Client: The target is a NUDIX domain-containing protein from Actinomycetes, possibly just one domain of it: MAAVLRVERRRSWSYVTELPRHSVSVTGVVFGHDRRVLAIRRSDDDRWVPPGGVLELDETPEEGVVREVYEETGLYVKPEVLVGVYKNMRLHVVSLAFRCHVVAGQQHTTTPEARQVEWFSIDDAQRLMPEARAIRVMDALRDDGPFVRVHDGSDLL

The starting design is this 65-residue minibinder: SSMKYLLRFIAKKIEKYGSGYEINFVPTDDEEEIKFQKRLREEIEKLKEEFRRSRGGKGSKKKKR

Computed backbone of the complex, before any changes:
Amino acid sequence: MAAVLRVERRRSWSYVTELPRHSVSVTGVVFGHDRRVLAIRRSDDDRWVPPGGVLELDETPEEGVVREVYEETGLYVKPEVLVGVYKNMRLHVVSLAFRCHVVAGQQHTTTPEARQVEWFSIDDAQRLMPEARAIRVMDALRDDGPFVRVHDGSDLL
Amino acid sequence: SSMKYLLRFIAKKIEKYGSGYEINFVPTDDEEEIKFQKRLREEIEKLKEEFRRSRGGKGSKKKKR
Repeated sequence: MAAVLRVERRRSWSYVTELPRHSVSVTGVVFGHDRRVLAIRRSDDDRWVPPGGVLELDETPEEGVVREVYEETGLYVKPEVLVGVYKNMRLHVVSLAFRCHVVAGQQHTTTPEARQVEWFSIDDAQRLMPEARAIRVMDALRDDGPFVRVHDGSDLL
Repeated sequence: SSMKYLLRFIAKKIEKYGSGYEINFVPTDDEEEIKFQKRLREEIEKLKEEFRRSRGGKGSKKKKR
């Protein structure tokens, strides 16, 4: 019985391996005083981005935002609202971005994941972040969300 | 609410670092944020007390030396 079922499942298995796969990540768009936004300089590619990372299987999206912002910056944040959904069409990553504010913690100057942690003006975020990341900050300032956007990792498509 | 997500994460920190783990709240004069921080502090204290009870419930006299 088991051996025959394994052969039958092997043929079914081949059919199942064609299912699409996506990774899910979260982004925390964290505002502070004077309309500044939290930015990290990623250790792996040196780019300026809002804090964020891969969503764990046992987390809700908001739990993931709280964890990732803390791990990367030392700050505890309160997620307020979904800003939008941002799909990297090249890497097949879907990011859920949340507008947040700081409740507690002490900002680290660096962490293993973030070479630098800084508060940017909105203008600096637009100049220094890749377009696909800066748009999340701009979207978080609007009242007519949430937004659905697609990008190639750097630029909106 | 947002409080549940924060508390779940903070509980992990208490489990790892003990009930002496301190959290520095951002000063605020916003009345709704003050209320939120007050409730969050109260819940954190409950988590610390639960941690102390579970550790004390193990009843090891050797830890008193």

Where do they meet?

Consultant: The binder's first helix lies against a target helix bearing E62, E63, V66, R67 and Y70, and reaches strand residues Y76 to P79. The binder's loop and second helix meet the target's H101 to G105. All the structures and outcomes here come from a structural model, so they are plausible but untested predictions.

Client: What happens in the opening round, with L6A and F25Y?

Consultant: Predicted binding is much weaker. The binder's L6, in the first helix, rests on target Y76, and its loop residue F25 on target V103 and A104. The variant has no reliable placement. Alanine removes nonpolar surface and tyrosine adds a polar hydroxyl, so either could be responsible.

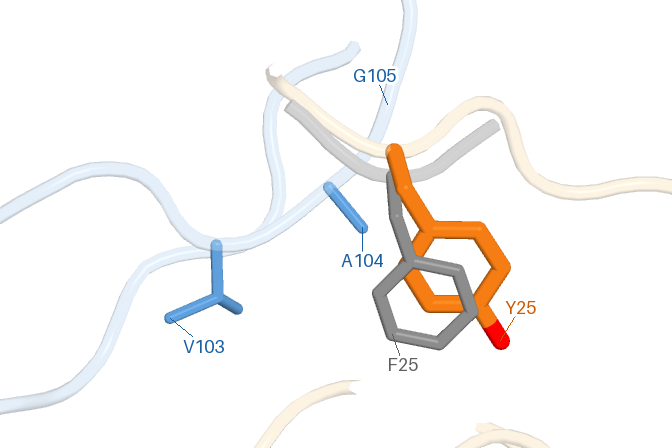
F25Y beside target V103, A104 and G105, with the old side chain gray, the new one orange and the target's residues blue. Dashes in these pictures mark polar contacts in a single prediction; the description keeps to bonds found in a majority of the models.

Client: Back on the starting design, what about L6I, F25V and Q37W?

Consultant: This gives far weaker predicted binding, with no dependable pose. The same two packing residues become branched near the backbone, while Q37, which only grazes target V103 from the second helix, becomes bulky tryptophan. Their effects can't be separated.

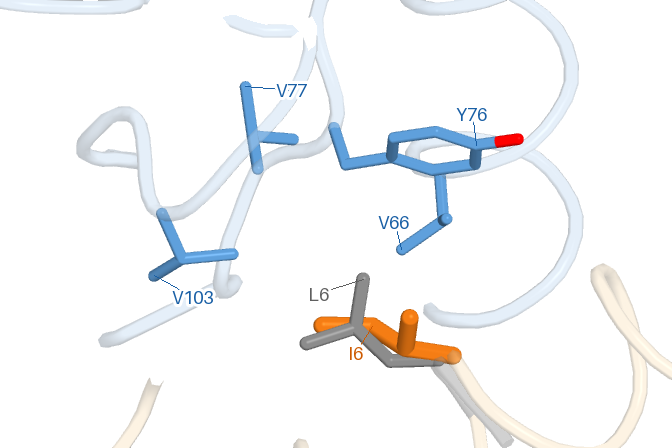
L6I with target V66, Y76, V77 and V103.

Client: And R8Q alone?

Consultant: Binding is predicted to be weaker. R8, in the binder's first helix, forms a salt bridge with target E63. The model can't place the glutamine variant with confidence, but losing that charge attraction is a likely cause.

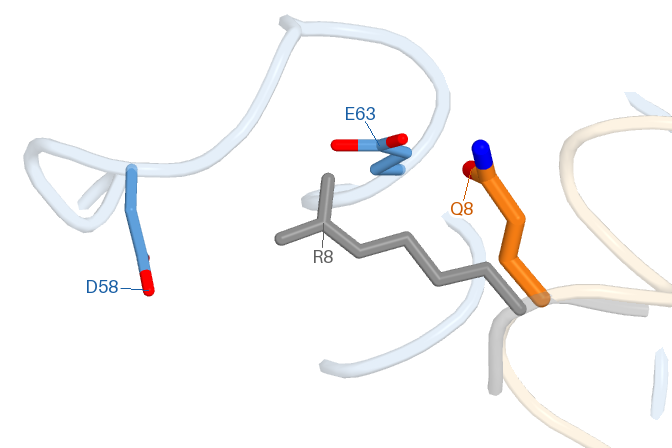
R8Q near target D58 and E63.

Client: What does Y5N do?

Consultant: It weakens predicted binding. The binder's Y5, also in the first helix, lays its ring against target E62 and E63. Asparagine offers less packing surface, which may matter in this design, though the new pose is too uncertain to tell.

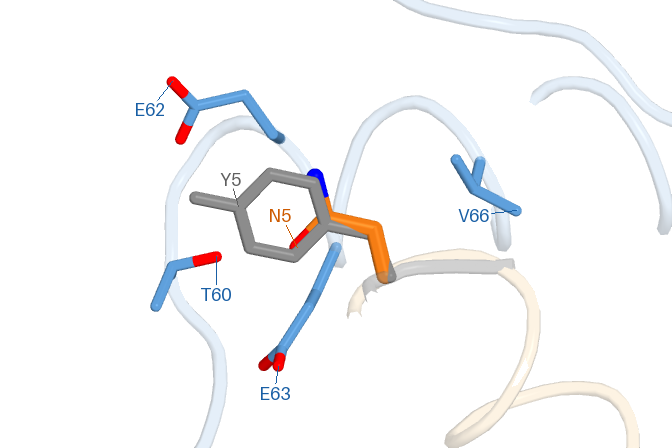
Y5N among target T60, E62, E63 and V66.

Client: How about S2G, Y5F and V26I together?

Consultant: Predicted binding is about the same, so the starting design remains the current lead. At the start of the first helix, S2 touches target K78 and hydrogen bonds to the backbone of P79, whereas glycine only brushes them. F5 keeps the packing on target E62 and E63. In the loop, I26 covers target V102 to A104 as valine does, and retains the backbone hydrogen bond with V103.

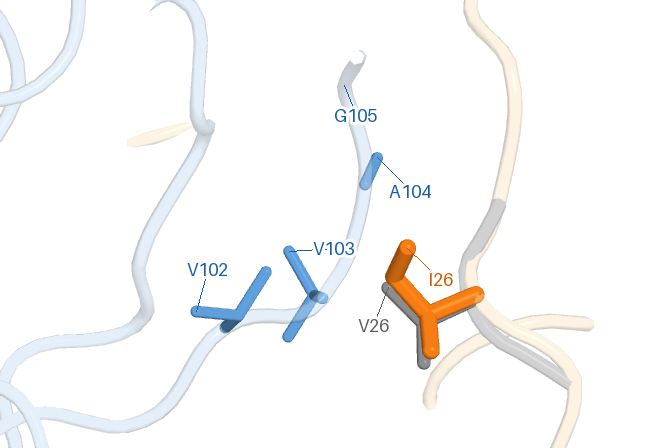
V26I along target V102, V103, A104 and G105.

Client: And Y5F by itself?

Consultant: Here the prediction is weaker binding, without a trustworthy pose. Only a hydroxyl is removed, and no hydrogen bond is evident for it, so the contacts don't explain the loss. The previous round's companion swaps apparently offset it.

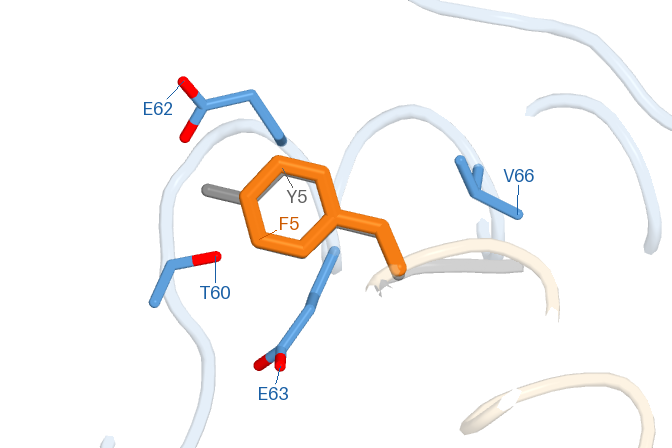
Y5F next to target T60, E62, E63 and V66.

Client: What comes of S2E with F9W?

Consultant: Weaker predicted binding, and the placement is uncertain. The binder's F9, in the first helix, sits against target V66, R67, Y70 and Y76, where tryptophan may be too large. But glutamate also replaces the serine that bonds to target P79, so the blame is unclear.

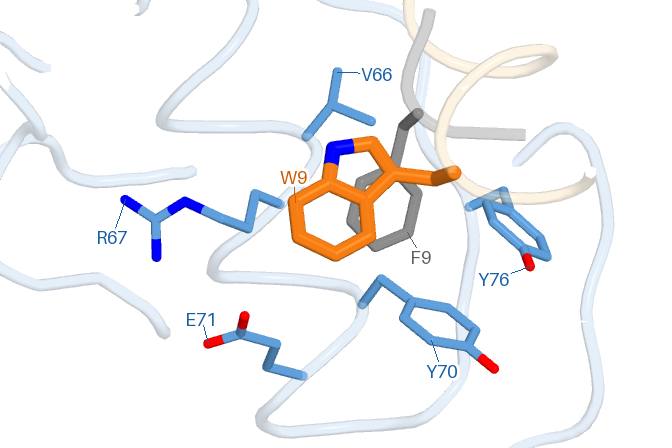
F9W with target V66, R67, Y70, E71 and Y76.

Client: What about R8H and Q37I?

Consultant: Predicted binding hardly moves, and neither swap is kept. H8 lies against target E63 without the salt bridge, I37 skims target V103 as glutamine does, and the binder's F36 loses contact with V103. So the bridge can go without a clear net cost, at least in this pairing.

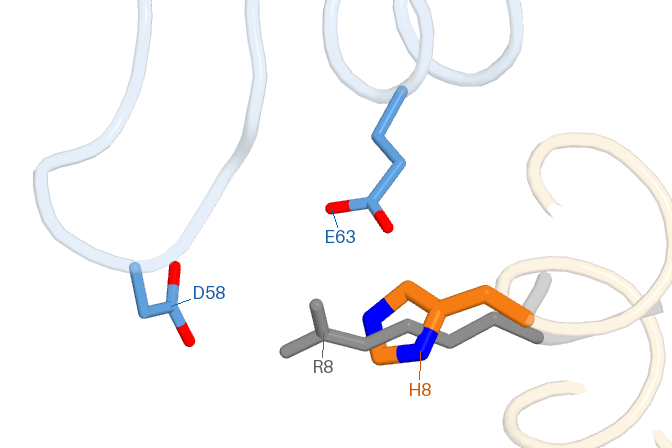
R8H beside target D58 and E63.

Client: How do F9L, N24D and E33V fare?

Consultant: They leave predicted binding essentially unchanged, so the current lead stands. L9 keeps only target Y76 of the ring's partners. D24, in the loop, preserves the backbone hydrogen bond with target G105. In the second helix, V33 packs against target H101, replacing glutamate's hydrogen bond.

Elsewhere, the binder's L6 reaches target V66, K13 bonds to target Y70 and Q37 to the backbone of target V103, while S2 loses its hold. Gains and losses seem to cancel.

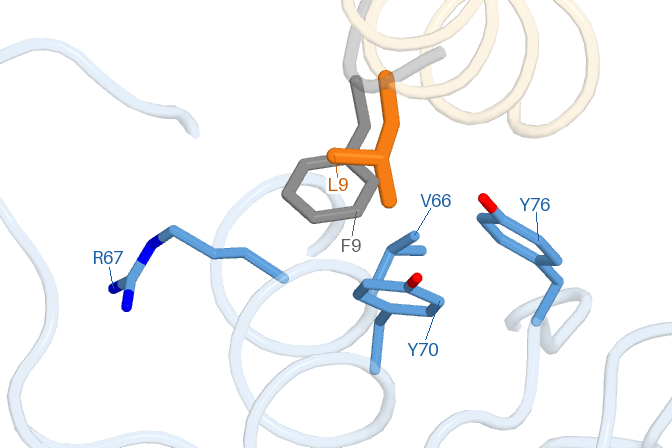
F9L facing target V66, R67, Y70 and Y76.

Client: And F9T alone?

Consultant: Predicted binding is stronger, and this becomes the current lead. Threonine keeps target Y70 and Y76 but gives up V66 and R67. Meanwhile, the binder's R8 gains a salt bridge with target D58, and its E33 packs against target H101. A smaller side chain may let the binder settle so that other residues engage better.

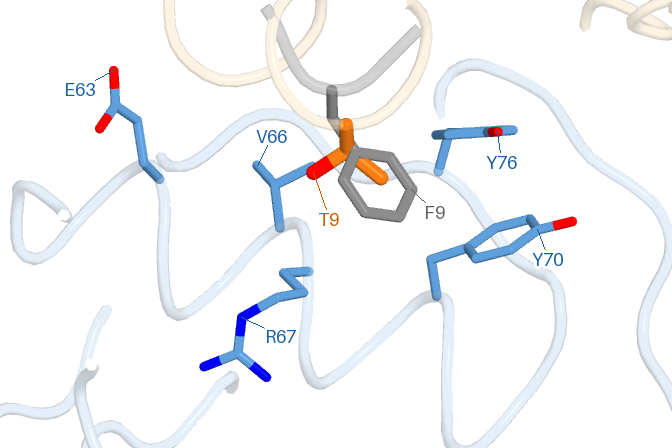
F9T with target E63, V66, R67, Y70 and Y76.

Client: On that design, what do G20E and Q37I do?

Consultant: They strengthen predicted binding, and both carry forward. Loop position 20 has no lasting contact with the target as either residue, and position 37 still just grazes target V103, so contacts don't explain the gain. Replacing a flexible glycine might steady the loop, but that is conjecture.

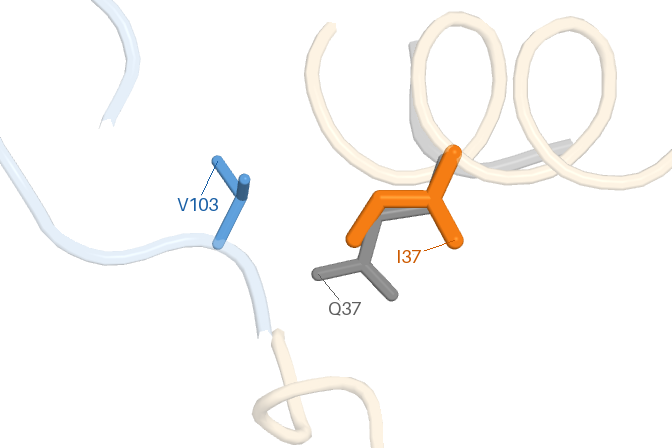
Q37I near target V103.

Client: Next, L6I, K13Q and I23V?

Consultant: The model predicts stronger binding, and all three join the current lead. L6 by now touches target V66, Y76 and V103, and isoleucine keeps just Y76. Q13, in the first helix, rests on target Y70 as lysine does. Loop residue 23 leaves target Y76 and lightly touches A104 and G105, while the binder's S2 regains target K78.

No one swap can take the credit. Still, L6I is tolerated here, so it may not be what hurts the earlier combination with F25V and Q37W.

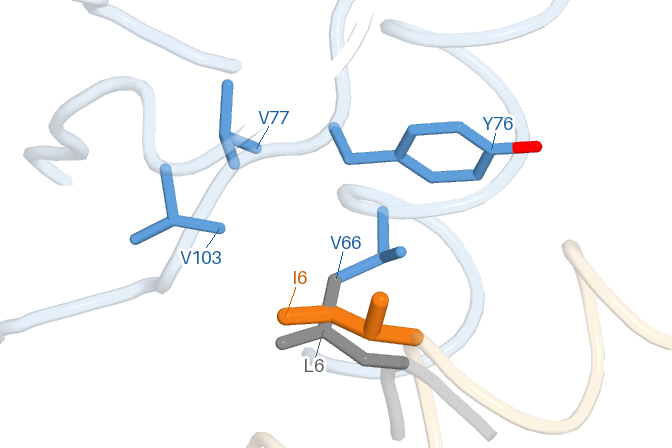
L6I amid target V66, Y76, V77 and V103.

Client: What about R8E with F36I?

Consultant: Predicted binding becomes much weaker. The salt bridge to target E63 gives way to two negative charges close together. In the second helix, F36 packs on target K78, which isoleucine scarcely reaches. The binder's I6 and F25 pick up contacts, including target V103, without making up the loss. Repulsion is a likely contributor, though the lost ring could matter too.

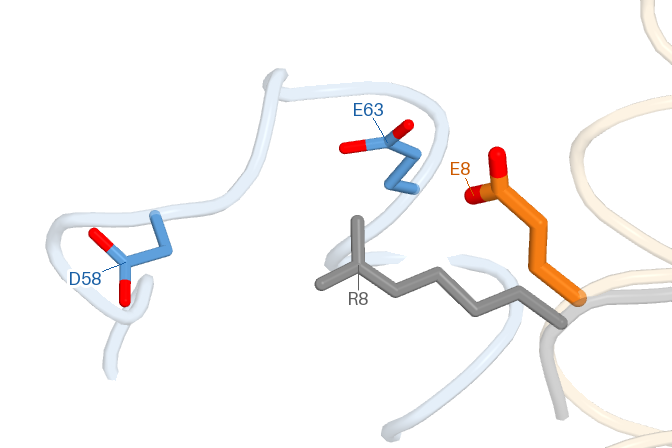
R8E close to target D58 and E63.

Client: And R8Q on the current lead?

Consultant: Weaker binding is predicted. Glutamine still packs against target E63 and hydrogen bonds to it, but it can't form a salt bridge. As this swap stands alone, it suggests that a neutral hydrogen bond is worth less here than arginine's positive charge.

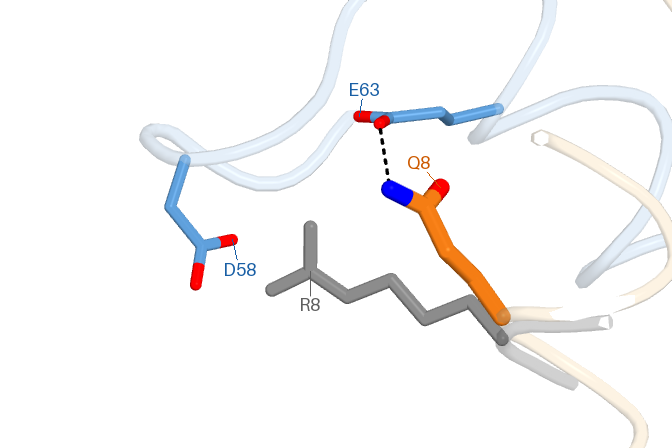
R8Q alongside target D58 and E63.

Client: What happens with Y5N and F25M?

Consultant: The pair gives stronger predicted binding and enters the current lead. Y5 at this stage touches target E62, E63 and V66. Asparagine loses V66 but adds a hydrogen bond to E62. Where F25 packs on target A104, methionine only brushes V103 and A104. The binder's V23 returns to target Y76, and its R8 gains a salt bridge with target E59, although it also nears the positive R67.

Y5N alone weakens predicted binding in the starting design, so the gain may depend on M25 or on the swaps already adopted.

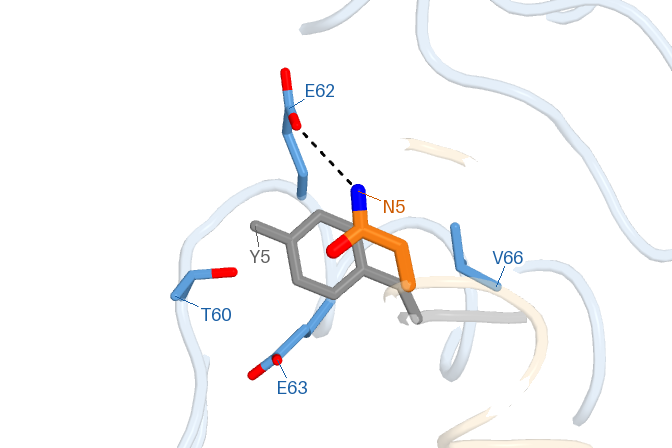
Y5N beside target T60, E62, E63 and V66.

Client: How about T9W and E33L?

Consultant: Far weaker predicted binding, and no convincing pose. Tryptophan may crowd the spot where T9 meets target Y70 and Y76. Leucine can form neither E33's salt bridge with target K78 nor its hydrogen bond with H101. Both variants with W9 lose ground, but each carries another swap, so crowding remains an inference.

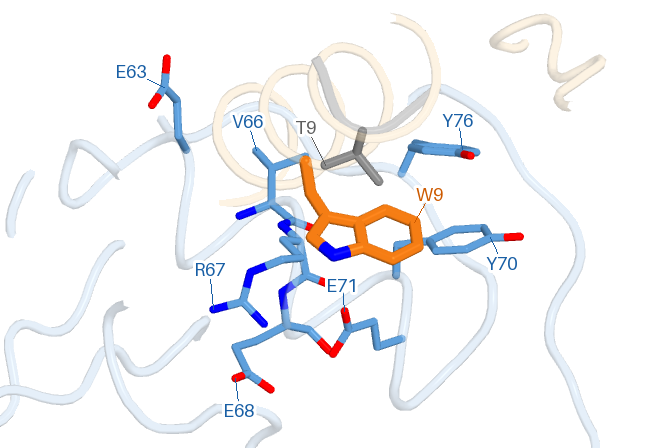
T9W, laid onto the earlier design's pose, with target E63, V66, R67, E68, Y70, E71 and Y76.

Client: And Q13L with Y21I?

Consultant: Binding is predicted to be much weaker, with the placement again in doubt. Q13 rests on target Y70, and the binder's loop residue Y21 hydrogen bonds to both target Y70 and Y76. Isoleucine's side chain can't make such bonds, which seems the likelier cause, although Q13L may contribute.

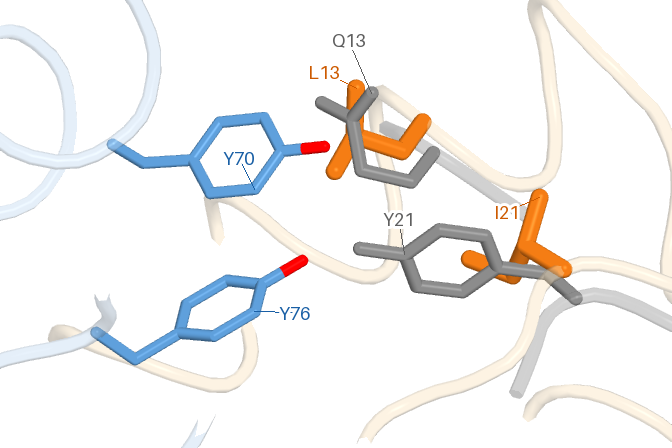
Q13L and Y21I with target Y70 and Y76.

Client: Which design comes out best overall?

Consultant: The one carrying Y5N, L6I, T9 in place of F9, K13Q, G20E, I23V, F25M and Q37I. Its predicted binding is far stronger than the starting design's, and its interface is modelled with confidence. Its sequence is: SSMKNILRTIAKQIEKYGSEYEVNMVPTDDEEEIKFIKRLREEIEKLKEEFRRSRGGKGSKKKKR

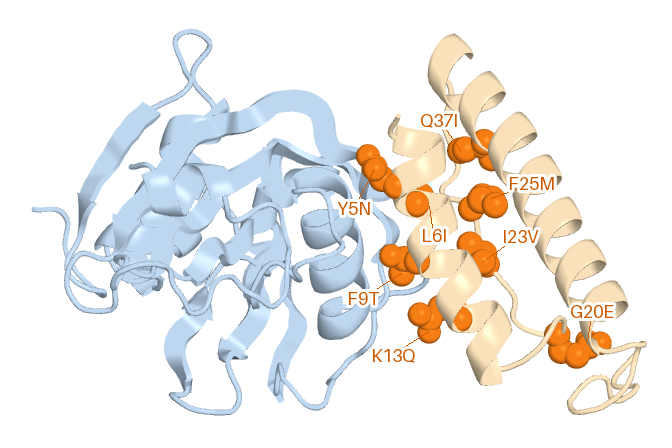
The whole final complex, with the target pale blue, the binder pale orange and the side chains that differ from the start as orange spheres.

Client: So what does this target want from a binder?

Consultant: The predictions favor modest side chains around target Y70 and Y76. The binder's I6, T9, I10 and V23 pack on Y76, its T9 and Q13 on Y70, and its Y21 hydrogen bonds to both. Threonine at position 9 is the only gain traced to a single swap.

At the target's acidic patch, they favor arginine at binder position 8, bridging to D58, E59 and E63. Asparagine at position 5 can bond to target E62, though its value depends on the rest of the design.

The binder's loop holds on through backbone hydrogen bonds, from N24 to target G105 and from V26 to target V103. The side chains there seem to allow similar replacements, with a nonpolar one at 26 covering target V102 and V103. In the second helix, the best design keeps an acid at 33 for target K78 and H101, and an aromatic ring at 36 against K78 and V103.

The predictions argue against glutamine at binder position 8. Less certainly, since these swaps come in combinations, they argue against a negative charge there, tryptophan at 9, and giving up Y21 or F36.